Mutations in a nanobody designed against a PPE family domain-containing protein

The target was a PPE family domain-containing protein from Pseudomonadota.

Target sequence: MAELAAPMGEWAVESLIQGAWMREYHEWEKATKSYFDGQCSRAGTAKPDWKGKVPGITRAASHVDRVRAQLSLFSATISEGTLAILDEQRNRINVAKHEDEYFATEQDYLDLINAVSAFWNELATQEEFTMSR

Starting nanobody, numbered sequentially along the chain: QVQLQESGGGLVQAGGSLRLSCAASGSISGIYGMGWYRQAPGKQRELVAHSSENGTTNYADSVKGRFTISRDNAKNTVYLQMNSLKPEDTAVYYCNAFVRDDDGSFERYWGQGTQVTVSS

A model of the two together, with the target as the first chain:
Amino acid sequence: MAELAAPMGEWAVESLIQGAWMREYHEWEKATKSYFDGQCSRAGTAKPDWKGKVPGITRAASHVDRVRAQLSLFSATISEGTLAILDEQRNRINVAKHEDEYFATEQDYLDLINAVSAFWNELATQEEFTMSR
Amino acid sequence: QVQLQESGGGLVQAGGSLRLSCAASGSISGIYGMGWYRQAPGKQRELVAHSSENGTTNYADSVKGRFTISRDNAKNTVYLQMNSLKPEDTAVYYCNAFVRDDDGSFERYWGQGTQVTVSS
Repeated sequence: MAELAAPMGEWAVESLIQGAWMREYHEWEKATKSYFDGQCSRAGTAKPDWKGKVPGITRAASHVDRVRAQLSLFSATISEGTLAILDEQRNRINVAKHEDEYFATEQDYLDLINAVSAFWNELATQEEFTMSR
Repeated sequence: QVQLQESGGGLVQAGGSLRLSCAASGSISGIYGMGWYRQAPGKQRELVAHSSENGTTNYADSVKGRFTISRDNAKNTVYLQMNSLKPEDTAVYYCNAFVRDDDGSFERYWGQGTQVTVSS
């Protein structure tokens, strides 16, 4: 049985952080889709197109672009700082998927969970939404 | 599924006090915010007071200094202490909670409402 030459502790911790980081972002995406699908259903409007183009966006739309469209539709306000961090985290996850040597830091994970928490806390303070169109 | 149970409404003389309670029960993974809204006849529903998960509180300008929101997180319960009540405070008061269900979904829940009547 061959033993690894390098210490396992640091590599294992980095791998666990990266897994938790990517999982946390995915759960936020999933939860926002579920939430706004439900809001559209209650409003009697079509579900959002979570894969389609966003009006006014000529580049490939990110999930945050689609969330912004839903926030605008329902006159909900989330701070731009919170949304910017979440969009930045999506970009970093894309880099990590394509670069084997990139590993999430503990700070990447903390920034993400703080931004996710801020998103839902800010949304929790909103009154009943109305369609603005 | 989550249920909100309100209590503490009633009839009171101007200048008096009431304490509203709202307990959340059901399949709750986390409560991100609880608060009180009110609706008087012919008026839109308005925020009265809200307490978020992180301890932040918000009050309508018309109630600042007179109403106090508090929470008992162990009981998933929010309270509204209403002092120096005025006839203008007469409304149906609704509890609201923004909840993460045990499947990870976020939902808003509303109570049935409790009448507060302040006589002059």

Every structure and every effect on binding described here came from computation, and none was measured.

Trial 1. Gly33Leu, in the binder's CDR1, had a positive predicted effect and became the running best. Glycine, which has no side chain, had only grazed target Ala124, whereas leucine packed against both Ala124 and Thr125 on a target helix. This added nonpolar contact probably outweighed two losses, the packing of binder His50 on target Thr125 and the hydrogen bond from binder Glu53 to target Asn121.

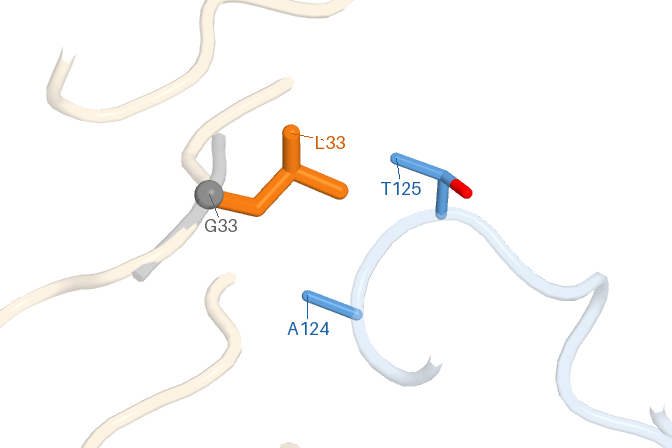
Gly33Leu beside target Ala124 and Thr125, with the old residue in gray, the new side chain in orange and target residues in blue. Dashes in these pictures mark polar contacts in a single prediction; the text counts only contacts that most of the models share.

Trial 2. For Glu53Leu, in CDR2, the predicted effect was strongly negative. Glu53 had no stable contact in the running best, yet the leucine variant could not be placed on the target with confidence. The contacts did not explain this, although a polar side chain may suit a position near target Asn121.

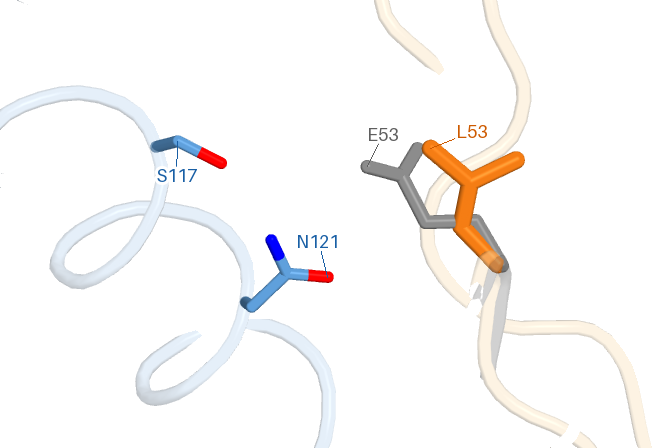
Glu53Leu laid onto the earlier pose, with target Ser117 and Asn121.

Trial 3. Ser52Thr/Asp101Thr, in CDR2 and CDR3, produced a large positive predicted effect, and both mutations were carried forward. Neither original residue had held a contact. Thr52 now brushed target Asn121 and Thr125, while Thr101 still made no steady contact. Binder His50 returned to target Thr125, and binder Glu53 hydrogen-bonded to target Asn121, against which binder Asn54 now packed. Binder Phe98 lost target Leu123. A better-seated CDR2 could account for the gain, but neither mutation was tested alone.

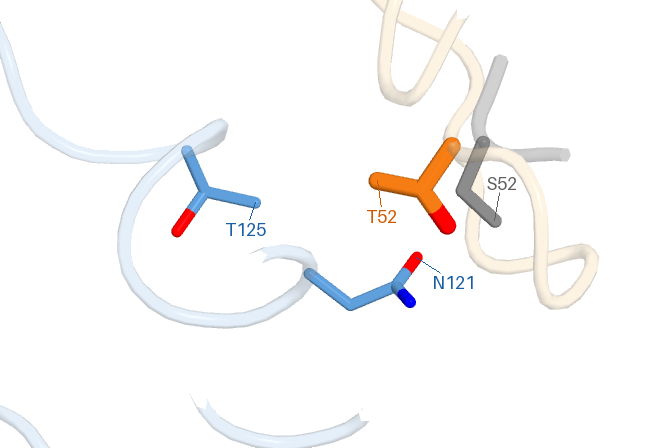
Ser52Thr beside target Asn121 and Thr125.

Trial 4. The predicted effect of Thr52Asn was negative, so threonine stayed. Asparagine lost the light touch on target Asn121 and Thr125, and the neighboring contacts of binder His50, Glu53 and Asn54 also disappeared, although binder Phe98 regained target Leu123. Threonine's compact, branched side chain may have helped hold CDR2 against the helix.

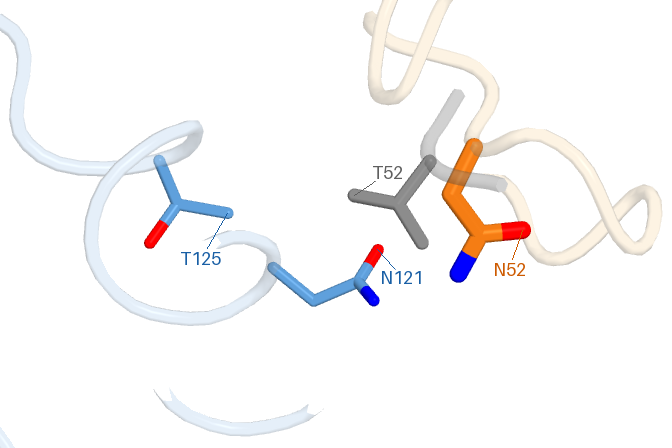
Thr52Asn with target Asn121 and Thr125.

Trial 5. Tyr32Phe, in CDR1, was strongly negative in its predicted effect. Tyrosine had packed against target Trp120 and Asn121, and with phenylalanine no reliable binding position emerged. The two differ only by a hydroxyl, so that group seemed to matter, though no hydrogen bond from it was seen to explain why.

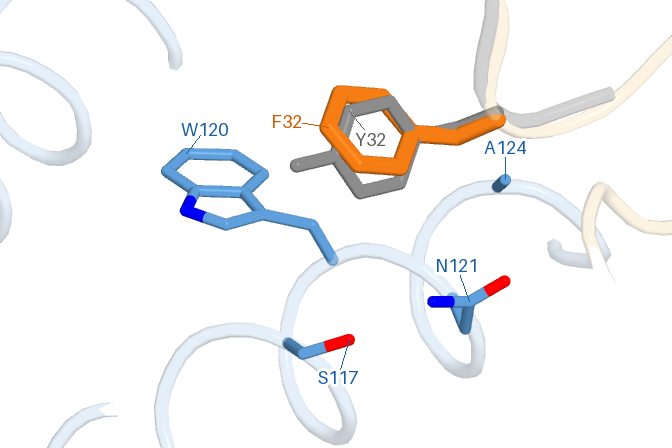
Tyr32Phe superimposed on the earlier pose, with target Ser117, Trp120, Asn121 and Ala124.

Trial 6. With Phe106Asp, in CDR3, the predicted effect was again strongly negative. The phenyl ring had rested on target Ala31 and Trp120, bridging helices far apart in sequence, and the variant's placement was uncertain. A short, charged side chain was probably a poor match for this nonpolar surface.

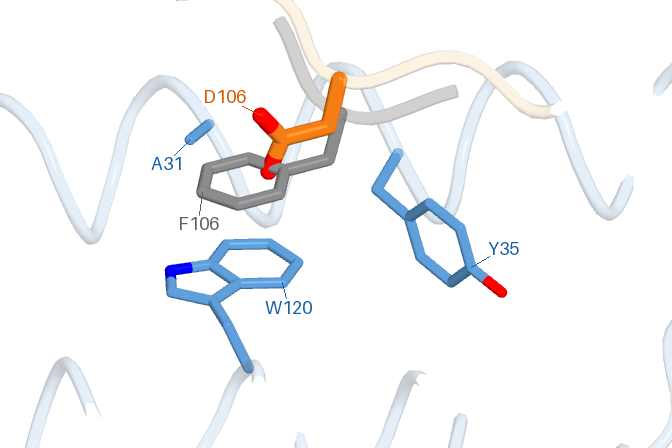
Phe106Asp laid onto the earlier pose, with target Ala31, Tyr35 and Trp120.

Trial 7. Tyr32Ser had a large negative predicted effect, and the model found no convincing way to dock it. Serine kept a hydroxyl but lacked the ring that had reached target Trp120 and Asn121. Together with Tyr32Phe, this suggested that neither part of tyrosine was enough by itself.

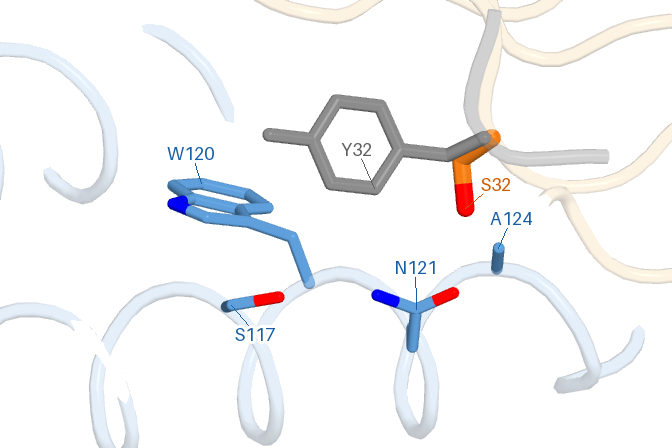
Tyr32Ser placed on the earlier pose, with target Ser117, Trp120, Asn121 and Ala124.

Trial 8. The predicted effect of Phe98Lys, in CDR3, was strongly negative. Phenylalanine had packed against target Tyr35, Trp120 and Ala124. Lysine kept only Ala124, adding a hydrogen bond to its backbone and a salt bridge to target Glu128, and the binder shifted. Binder Arg100 moved onto target Trp120, Phe106 traded target Ala31 for Tyr35 and Leu123, and Arg108 lost its bond to the target's Ala124 backbone. The new contacts apparently could not replace a ring nestled among aromatic residues.

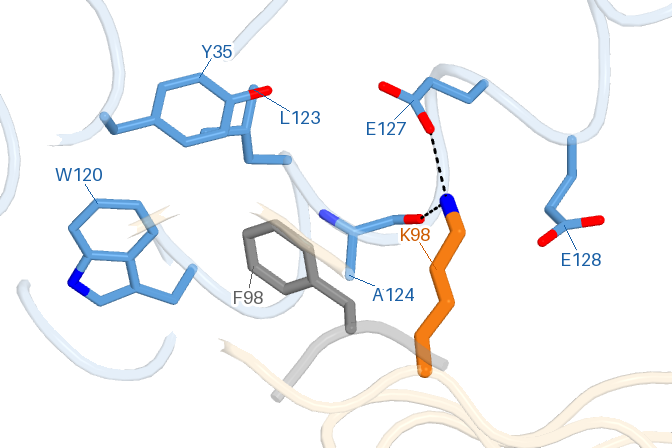
Phe98Lys with target Tyr35, Trp120, Leu123, Ala124, Glu127 and Glu128.

Trial 9. Phe106Pro gave a negative predicted effect, milder than that of aspartate. Proline still packed on target Trp120 but no longer reached Ala31, and binder Asn54 came off target Asn121. A small nonpolar residue seemed to do only part of phenylalanine's job.

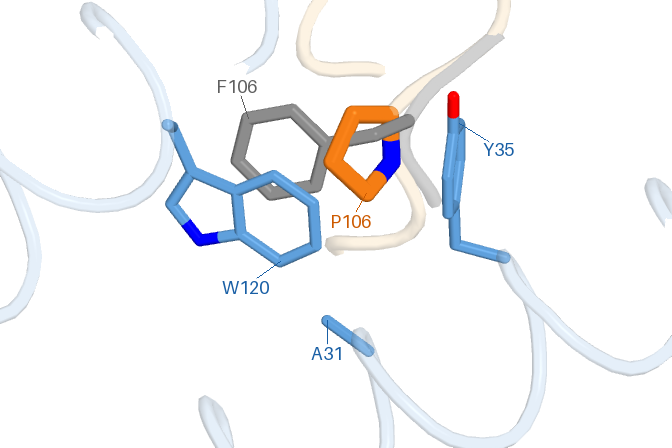
Phe106Pro with target Ala31, Tyr35 and Trp120.

Trial 10. For Asn54Leu, in CDR2, the predicted effect was large and negative. Asparagine had lain against target Asn121, whereas the variant bound in a different orientation, with leucine just grazing target Arg23. Leucine is similar in size, so the polar amide probably suited the original spot better.

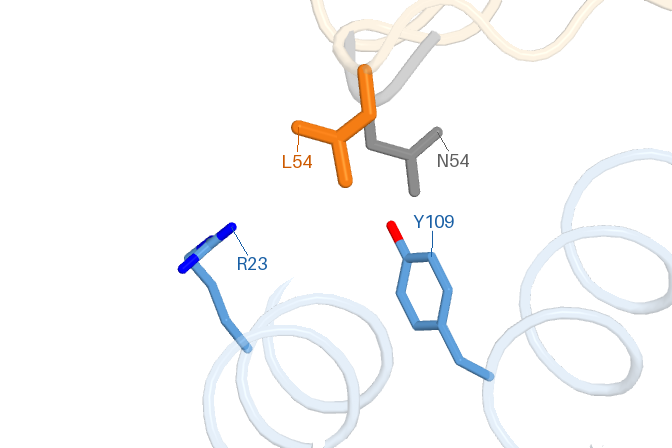
Asn54Leu with target Arg23 and Tyr109, the old binder laid onto the new pose.

Trial 11. Tyr32Met had a negative predicted effect, though a smaller one than phenylalanine or serine. Methionine lost tyrosine's packing on target Trp120 and only skimmed Asn121 and Ala124. The binder slid, bringing its Phe98 onto target Leu123 while its Glu53 and Asn54 lost their contacts with target Asn121. The flexible chain may have adapted to the site without filling it as tyrosine did.

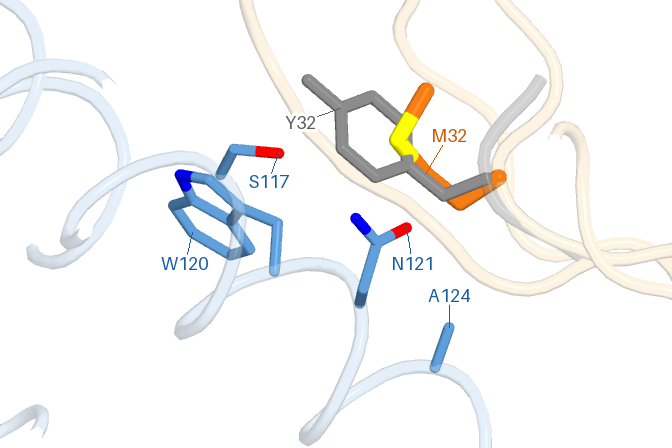
Tyr32Met with target Ser117, Trp120, Asn121 and Ala124.

Trial 12. Glu53His was negative in its predicted effect. Glutamate had hydrogen-bonded to target Asn121, but histidine made no lasting contact, and binder Asn54 also lost its packing there. Given the earlier leucine result, polarity probably helped at this position, with glutamate's reach or charge fitting better than a ring.

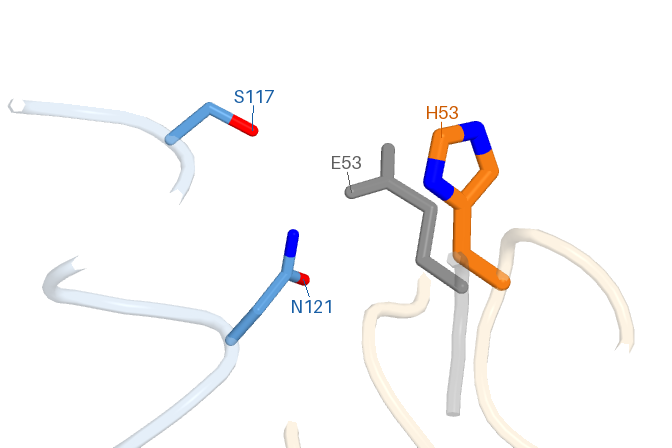
Glu53His with target Ser117 and Asn121.

Trial 13. Phe98Val brought a strongly negative predicted effect, with no trustworthy model of the complex. Valine is hydrophobic but was probably too short to span target Tyr35, Trp120 and Ala124 as phenylalanine had. Like lysine, it pointed to a need for a large, flat side chain here.

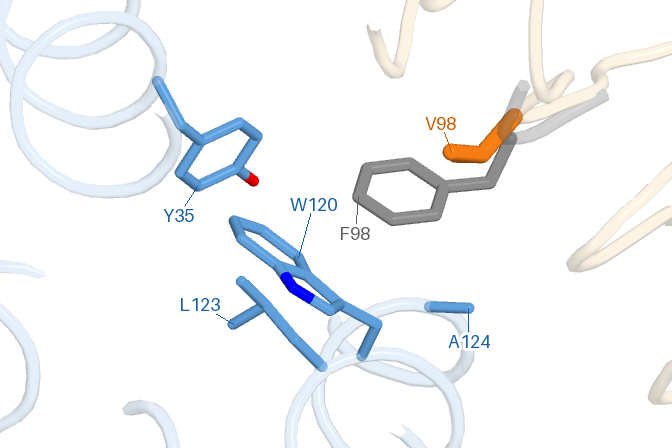
Phe98Val laid onto the earlier pose, with target Tyr35, Trp120, Leu123 and Ala124.

Trial 14. The predicted effect of Arg100Lys, in CDR3, was positive, and this variant became the running best. The mutation preserved the charge, and neither side chain touched the target steadily. The contacts therefore offered no explanation for the gain.

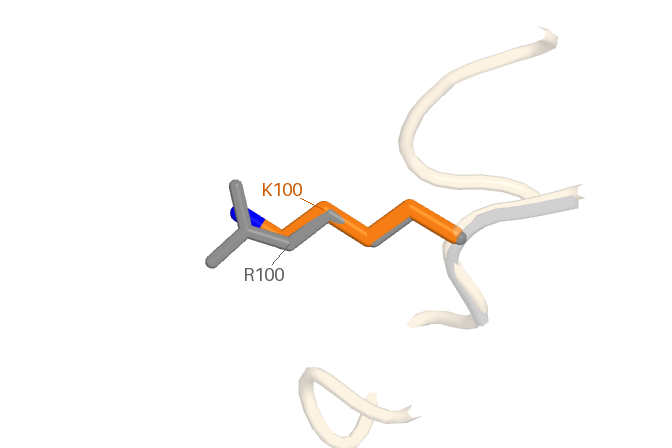
Arg100Lys, with no target residue close enough to be drawn.

Trial 15. Phe106Tyr had a negative predicted effect and was not kept. Phenylalanine had packed on target Ala31 and Trp120. The variant adopted a different orientation, in which tyrosine left Trp120, packed on target Lys30, Ala31 and Ser34, and hydrogen-bonded to target Glu27 and, through its backbone, to Ser34. The added hydroxyl may have fitted poorly in the original nonpolar site.

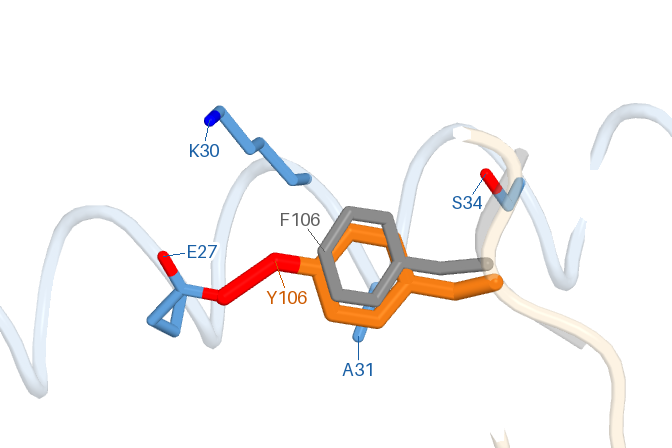
Phe106Tyr with target Glu27, Lys30, Ala31 and Ser34, the old binder laid onto the new pose.

The best design overall came from trial 14 and carried Gly33Leu/Ser52Thr/Arg100Lys/Asp101Thr. It was predicted to be far better than the starting nanobody, and its interface was modelled with confidence.

Final sequence: QVQLQESGGGLVQAGGSLRLSCAASGSISGIYLMGWYRQAPGKQRELVAHSTENGTTNYADSVKGRFTISRDNAKNTVYLQMNSLKPEDTAVYYCNAFVKTDDGSFERYWGQGTQVTVSS

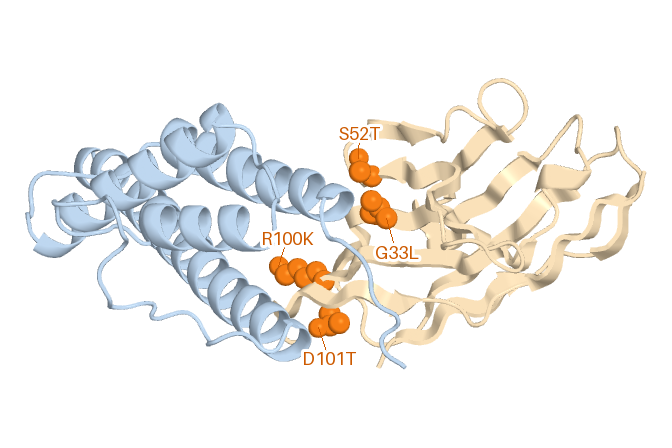
The whole final complex, with the target in pale blue, the binder in pale orange and the side chains that differ from the start as orange spheres.

The predictions favored a binder that surrounded target Trp120 with aromatic rings: Tyr32, which also met target Asn121; Phe98, which also covered target Tyr35 and Ala124; and Phe106, which reached target Ala31. Beside these, they favored a nonpolar side chain such as Leu33 over target Ala124 and Thr125. Target Asn121 called for polar partners, supplied by binder Glu53 and Asn54, with Thr52 apparently supporting the loop. Binder His50 on target Thr125, Arg108 on the target's Ala124 backbone and Glu127, and framework Trp110 on target Met131 completed the interface, but were never varied.

The predictions disfavored small or charged replacements for the aromatic residues, leucine at binder position 53 or 54, histidine at 53 and asparagine at 52. Even exchanging tyrosine and phenylalanine at 32 or 106 was unfavorable, and new hydrogen bonds or a salt bridge did not make up for moving a ring off target Trp120.